Substitutions in a nanobody designed against an acyl carrier protein

The target was an acyl carrier protein from Actinomycetota: MATTTITRENVEARVVETIAELGPDPAAVTPDATFESLDVDSLDLVELTQVVEDEFGVAIPSEDAVKLKTVGDAIEYVVAHGS

The starting nanobody, numbered sequentially along its chain, was: QVQLVESGGGLVQAGGSLRLSCAASGSVLGILAAGWYRQAPGKQREVVATSLDEDFTIYADSVKGRFTISRDNDKNTVDLQMNNLKPEDTADYYCRALVRDYEPKRSRYWGQGTQVTVSS

The two are predicted to dock like this:
Amino acid sequence: MATTTITRENVEARVVETIAELGPDPAAVTPDATFESLDVDSLDLVELTQVVEDEFGVAIPSEDAVKLKTVGDAIEYVVAHGS
Amino acid sequence: QVQLVESGGGLVQAGGSLRLSCAASGSVLGILAAGWYRQAPGKQREVVATSLDEDFTIYADSVKGRFTISRDNDKNTVDLQMNNLKPEDTADYYCRALVRDYEPKRSRYWGQGTQVTVSS
Repeated sequence: MATTTITRENVEARVVETIAELGPDPAAVTPDATFESLDVDSLDLVELTQVVEDEFGVAIPSEDAVKLKTVGDAIEYVVAHGS
Repeated sequence: QVQLVESGGGLVQAGGSLRLSCAASGSVLGILAAGWYRQAPGKQREVVATSLDEDFTIYADSVKGRFTISRDNDKNTVDLQMNNLKPEDTADYYCRALVRDYEPKRSRYWGQGTQVTVSS
């Protein structure tokens, strides 16, 4: 059975995994971490938004993505915009 | 496979202009997002300009009003027009792009870099 169920746990796990693949130390990728502190730039964030859309069906327009400051902000965005 | 090739670098006097061009070649179906980065000797690489959409761009504060990023999705190119150049703009400039090569694949690529030297 394939599922794209949106839960905070599922979203957090996938977002953290995706960010760690961009280069940051996985141990540093916590909800409080800022994208600036992780050296994650806007182009990296666009890639994250594409992964999230593919996995959960939640679109994050570039203009919204650049307003996200922390890993937790990204997680909350997906949870809040998923039905 | 995809390659990004930068061109347009060189030596220029302060106050001058250069236009850098980045061409994506190979199995490229389109550029999803792209940016220009630079690294001065002994410093960490920094973001200069990013084109996240044809109409949504972001510039580093140090280059706002002087640099303009543009892209041509038909030619798969990303250009950086650099005006009113200053010695502190001296660096290796790198193109980076998120491209769609073969459906449904996406990949990020870096160019090899082009040197810009601004003399006073």

Every structure and binding outcome here was predicted by computation, and none was measured.

Trial 1 made Thr50Leu in the binder's CDR2, where threonine had grazed target Ser42 and Leu43. According to the structural model, the substitution increased binding, and the variant became the current lead. Leucine touched the same pair just as lightly, so the contacts did not explain the gain, though a nonpolar side chain may have better suited target Leu43.

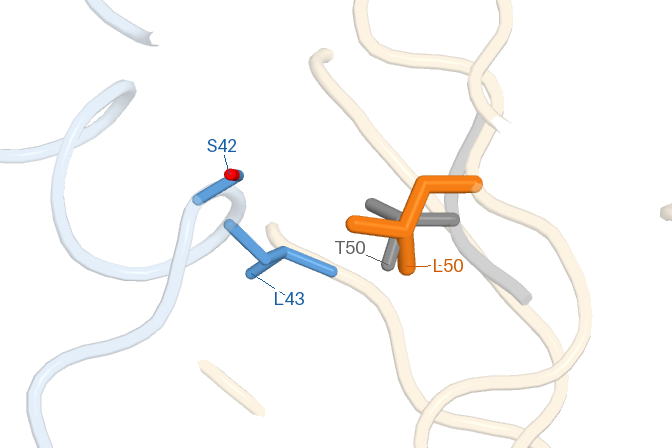
Thr50Leu is shown with the old side chain gray, the new one orange, and target Ser42 and Leu43 blue. In every panel, a dashed line is a polar contact in that particular model; the description keeps to bonds found in a majority of the models.

Trial 2 combined Leu52Pro in CDR2 with Leu98Ile in CDR3. Leu52 had rested against target Ser42, Val46 and Ser62, and Leu98 against target Val46 and Glu47. Upon these substitutions, the complex was predicted to form less readily, and both were dropped. No reliable pose emerged, perhaps because proline distorted CDR2, although either change could have contributed.

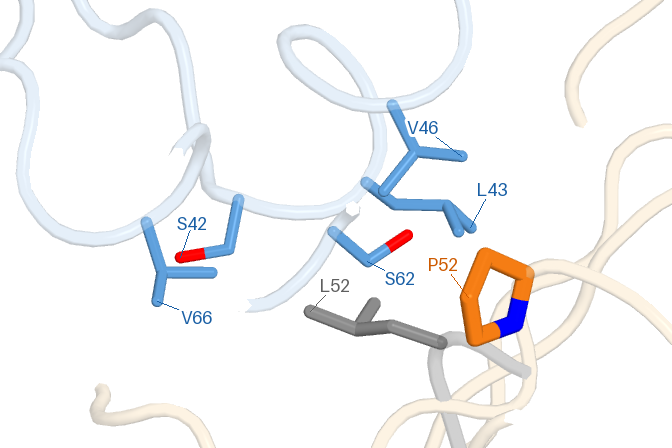
Leu52Pro is shown with target Ser42, Val46 and Ser62.

Trial 3 replaced the same two leucines, both lying against target Val46, through Leu52Ile and Leu98Ile. Relative to the current lead, predicted affinity was lowered, so the leucines stayed. Both isoleucines touched target Leu43 and Val46, but position 52 left target Ser62, binder Ile58 left target Val66, and binder Arg108 lost target Leu43 and Asp44. Branching nearer the backbone may have shifted the fit.

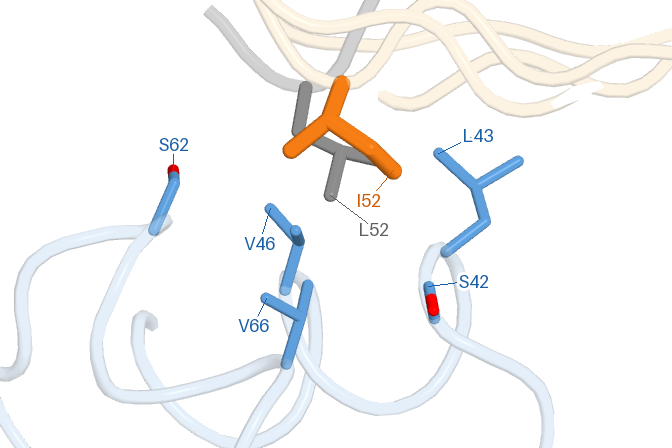
Leu52Ile is shown with target Ser42, Leu43, Val46 and Ser62.

Trial 4 made Arg106Gly in CDR3, removing a side chain that lay against target Gln50 and formed a salt bridge with target Asp54. Per the model, this probably did not alter affinity, and it was not kept. Glycine made no lasting contact, but binder Val47 gained contact with target Asp41, and binder Leu50 and Leu52 with target Leu43, possibly compensating.

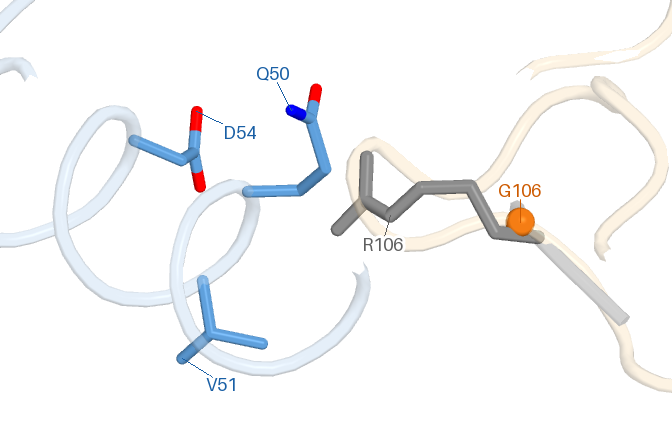
Arg106Gly is shown with target Gln50, Val51 and Asp54.

Trial 5 paired Ala33Ile in CDR1 with Leu98Asn. Both old residues had touched target Val46, and Leu98 also target Glu47. Once these were made, the modelled interaction was undermined, and the current lead stood. The binder could not be placed confidently. Crowding at position 33 or lost hydrophobic contact at 98 could have been responsible.

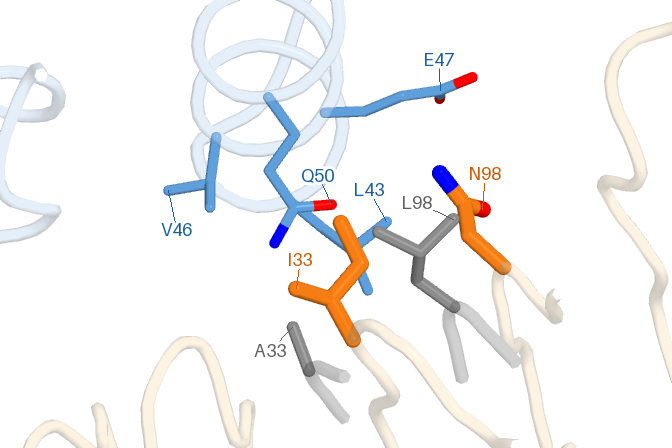
Ala33Ile and Leu98Asn are shown with target Val46 and Glu47.

Trial 6 combined Leu32Ile in CDR1 with Arg108Ser in CDR3. Leu32 had no stable contact, while Arg108 touched target Leu22 and Leu43 and formed salt bridges with target Asp44 and Glu47. According to the model, the pair increased binding, and both were carried forward. Ile32 settled against target Gln50, Ser108 hydrogen-bonded to target Glu47, binder Val47 met target Asp41, and binder Leu50 and Leu52 closed onto target Leu43. This packing may have outweighed the lost salt bridges, though neither substitution was tested alone.

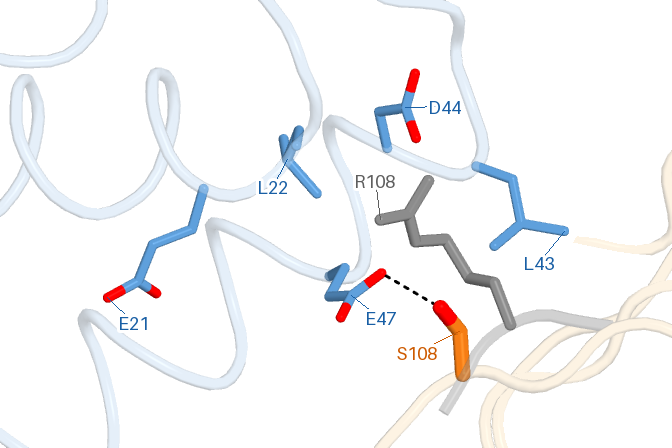
Arg108Ser is shown with target Leu22, Leu43, Asp44 and Glu47.

Trial 7 made Ser107Gly at a CDR3 position with no consistent target contact. Upon this substitution, the predicted complex formed as readily as before, and serine stayed. Glycine only brushed target Glu47, suggesting that the position contributed little.

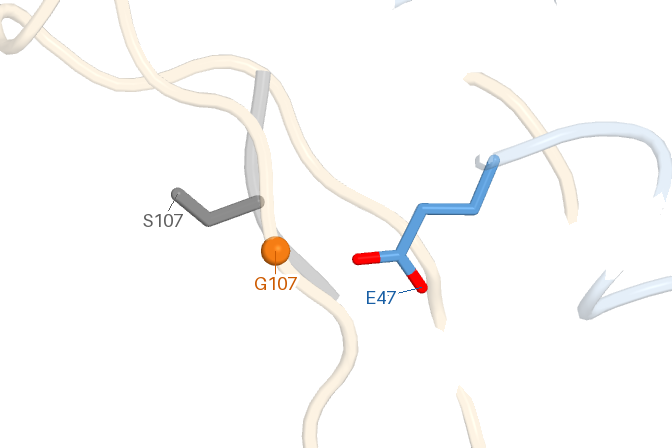
Ser107Gly is shown with target Glu47.

Trial 8 introduced Leu98Gly and Ser108His. Leu98 had covered target Val46 and Glu47, and binder Ser108 had hydrogen-bonded to that glutamate. Compared with the current lead, computed affinity fell, and neither was kept. Glycine merely grazed target Leu43, histidine made only glancing contacts, and binder Leu52 lost a backbone hydrogen bond to target Ser62. Losing either the leucine's packing or the serine's hydrogen bond plausibly hurt.

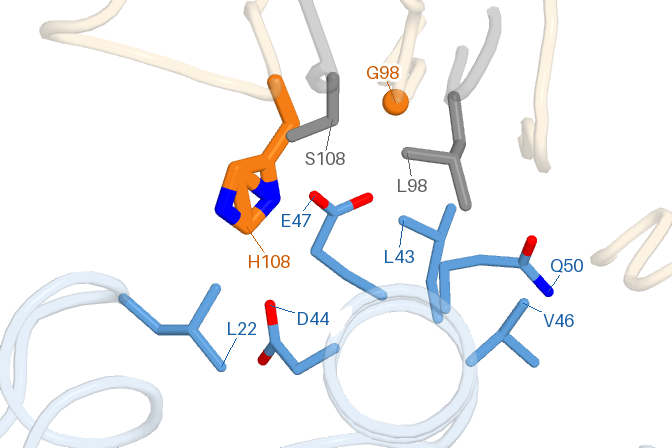
Leu98Gly and Ser108His are shown with target Leu43, Val46 and Glu47.

Trial 9 joined Ile58Pro in CDR2 to Pro104Leu in CDR3. Ile58 had lightly touched target Ser42 and Val66, and Pro104 had brushed target Asp54. Per the model, the pair probably lowered affinity, and it was discarded. Neither new residue held a contact. With so little contact lost, altered loop shape from adding or removing proline was a possible cause.

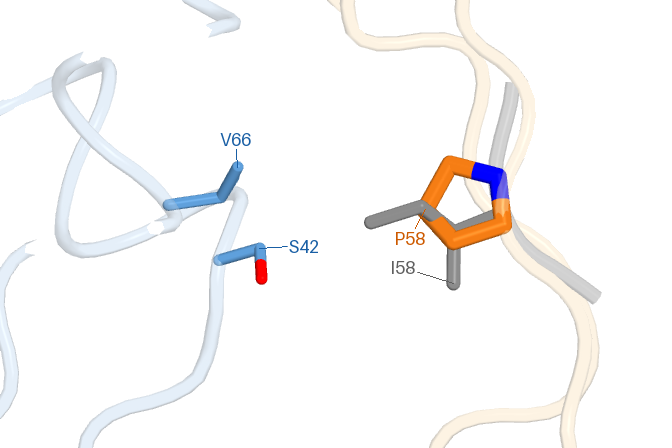
Ile58Pro is shown with target Ser42 and Val66.

Trial 10 made Leu98Arg alone, replacing the side chain that covered target Val46 and Glu47. Once it was made, the predicted interaction weakened, so leucine remained. Arginine formed a salt bridge with target Asp44, lay against target Leu43 and hydrogen-bonded to its backbone. However, it gave up the leucine's contacts, and binder Arg96 lost its salt bridge to target Glu47. Even on this acidic helix, the spot apparently preferred nonpolar packing to another positive charge.

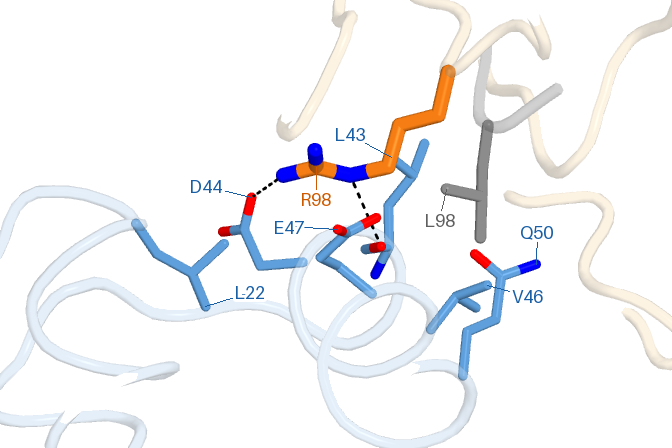
Leu98Arg is shown with target Leu43, Asp44, Val46 and Glu47.

Trial 11 made Arg96Ile and Arg106Lys in CDR3. Arg96 had touched target Leu43 and formed salt bridges with target Asp41, Asp44 and Glu47, while Arg106 engaged target Gln50 and Asp54. According to the structural model, binding decreased, and both were dropped. Lysine preserved its predecessor's contacts, whereas isoleucine retained only target Leu43. The lost salt bridges were the likelier cause, although that was not isolated.

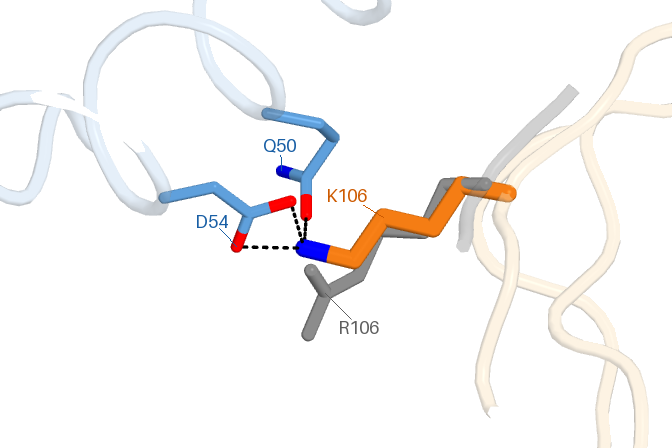
Arg106Lys is shown with target Gln50 and Asp54.

Trial 12 made Arg106Leu, where arginine had packed against and hydrogen-bonded to target Gln50 and paired with target Asp54. Upon this change, the modelled complex formed more readily, and the variant became the current lead. Leucine kept the packing against target Gln50, while binder Arg100 took over the salt bridge to target Asp54. That division of labor may explain the gain, which came despite binder Asp53 approaching the like charge of target Glu63.

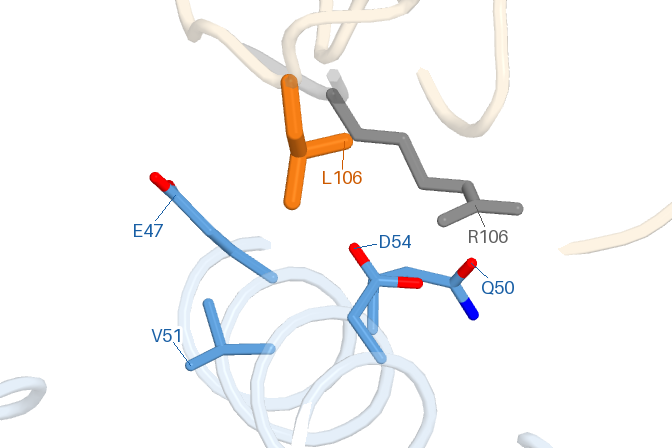
Arg106Leu is shown with target Gln50, Val51 and Asp54.

Trial 13 made Arg100His in CDR3, at the residue now paired with target Asp54. Relative to the current lead, expected affinity was lowered, and arginine was retained. Histidine made no persistent contact, presumably being too short and too weakly charged to hold the aspartate.

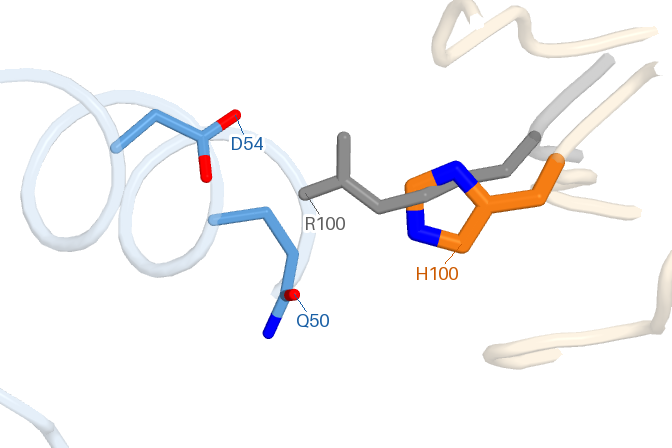
Arg100His is shown with target Gln50 and Asp54.

Trial 14 combined Leu50Ile and Leu98Lys. Leu50 had sat against target Ser42 and Leu43, and Leu98 against target Val46 and Glu47. Per the model, affinity dropped sharply, and the current lead stood. Ile50 kept only target Leu43, while lysine touched that residue and formed a salt bridge with target Glu47. Binder Leu52 lost target Leu43 and Val46, and binder Ile32 lost target Gln50. The new charge pair apparently could not replace so much packing.

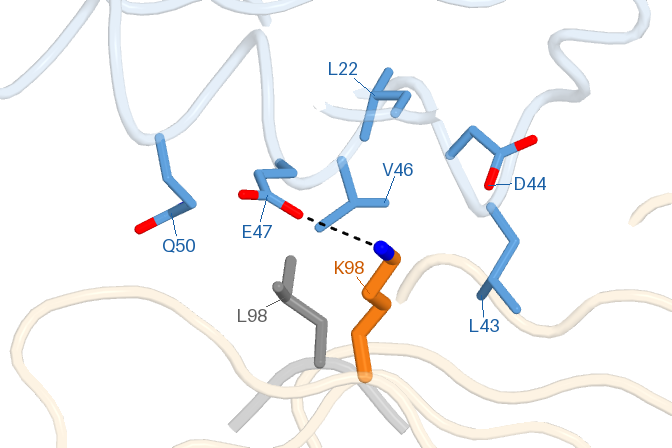
Leu98Lys is shown with target Leu43, Val46 and Glu47.

Trial 15 paired Leu29Ser in CDR1 with Phe56Leu in CDR2. Leu29 had no lasting contact, and Phe56 lay across target Ser62, Glu63 and Val66. Once both were made, the predicted interaction was strengthened, and they joined the current lead. Ser29 stayed off the interface, while Leu56 kept target Ser62 and Val66 but left Glu63. A smaller hydrophobe may have fitted that helix better, or serine may have helped indirectly.

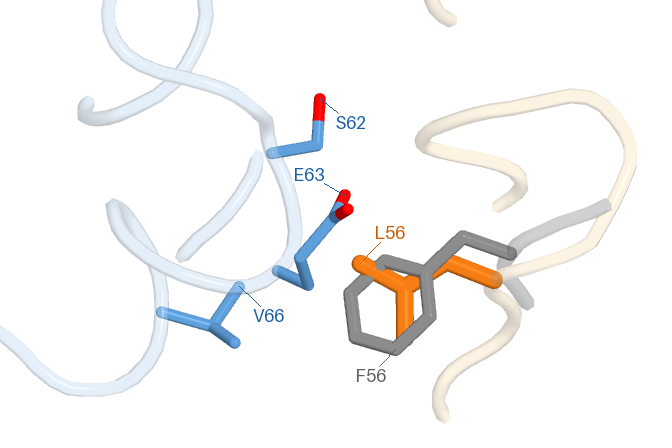
Phe56Leu is shown with target Ser62, Glu63 and Val66.

Trial 16 made Asp53Ser in CDR2, where aspartate had skimmed target Ser62. According to the model, binding was unaffected, and the substitution was not adopted. Serine made the same faint contact, suggesting that the charge here mattered little.

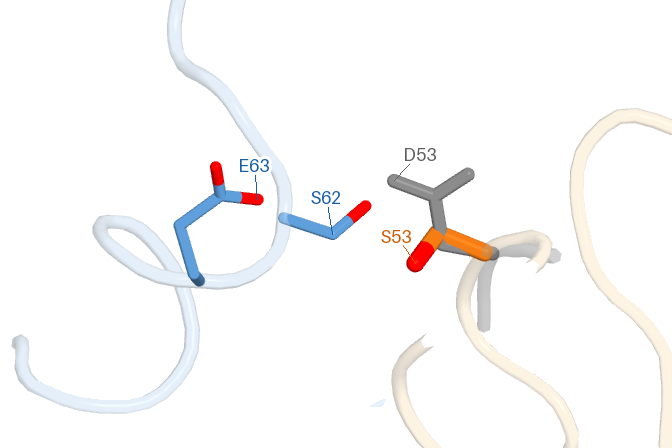
Asp53Ser is shown with target Ser62 and Glu63.

Trial 17 introduced Ala33Met and Arg96Glu. Ala33 had grazed target Leu43 and Val46, while Arg96 bridged target Asp41, Asp44 and Glu47. Upon these substitutions, the complex was predicted to form far less readily, and both were discarded. No trustworthy pose resulted. Glutamate was probably repelled by the acidic cluster, and methionine may have added crowding.

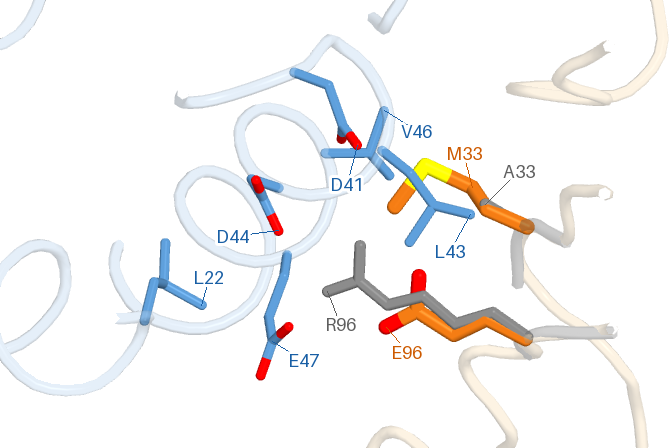
Arg96Glu and Ala33Met are laid onto the earlier design's pose beside target Asp41, Asp44, Val46 and Glu47.

Trial 18 made Arg100Phe, where arginine had hydrogen-bonded to target Gln50 and paired with target Asp54. Relative to the current lead, computed affinity was greatly lowered, so arginine stayed. Phenylalanine only brushed target Gln50. As with histidine, the likely problem was losing a long, positively charged partner for the aspartate.

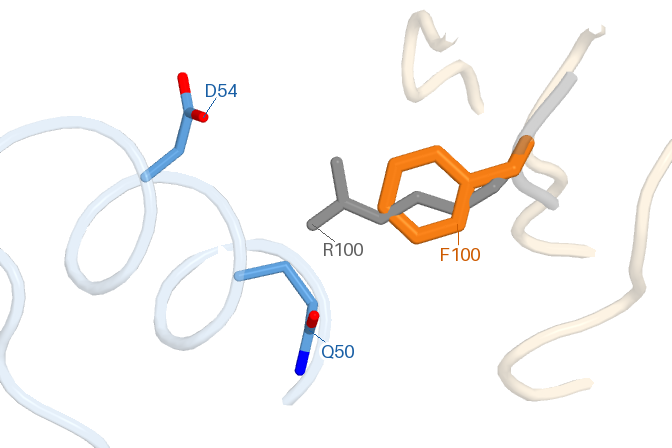
Arg100Phe is shown with target Gln50 and Asp54.

The best design came from trial 15 and was predicted to bind far better than the start. It carried Leu29Ser, Leu32Ile, Thr50Leu, Phe56Leu, Arg106Leu and Arg108Ser: QVQLVESGGGLVQAGGSLRLSCAASGSVSGIIAAGWYRQAPGKQREVVALSLDEDLTIYADSVKGRFTISRDNDKNTVDLQMNNLKPEDTADYYCRALVRDYEPKLSSYWGQGTQVTVSS

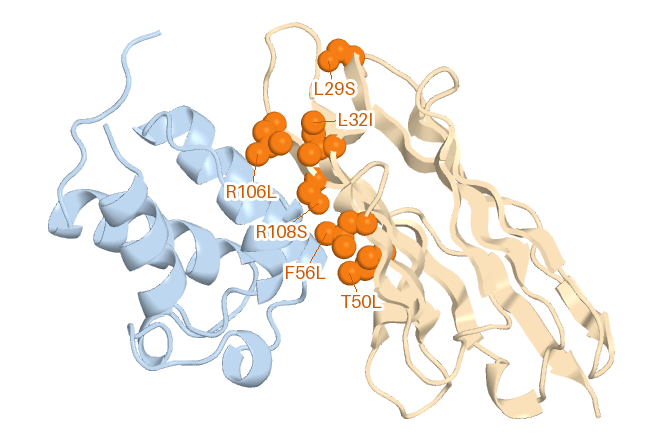
The final complex is shown with the target pale blue, the binder pale orange, and side chains that differ from the start as orange spheres.

For this target, the predictions favored a nonpolar center with well-placed positive charges beside it. Binder Leu50, Leu52 and Leu98 together covered target Ser42, Leu43, Val46 and Glu47. Binder Ile32 and Leu106 met target Gln50, and binder Leu56 met target Ser62 and Val66. Arginine was favored at binder position 96, facing target Asp41, Asp44 and Glu47, and at 100, facing target Asp54. Framework Tyr37 and Val47 also held target Asp41 but were never varied.

The clearest things to avoid were replacing Arg100 and trading Leu98 for a charged residue. Paired substitutions also argued, less directly, against losing Arg96, enlarging Ala33 or putting proline into CDR2. Extra salt bridges did not reliably improve predicted binding, and binder positions 106 and 108 did well without any charge.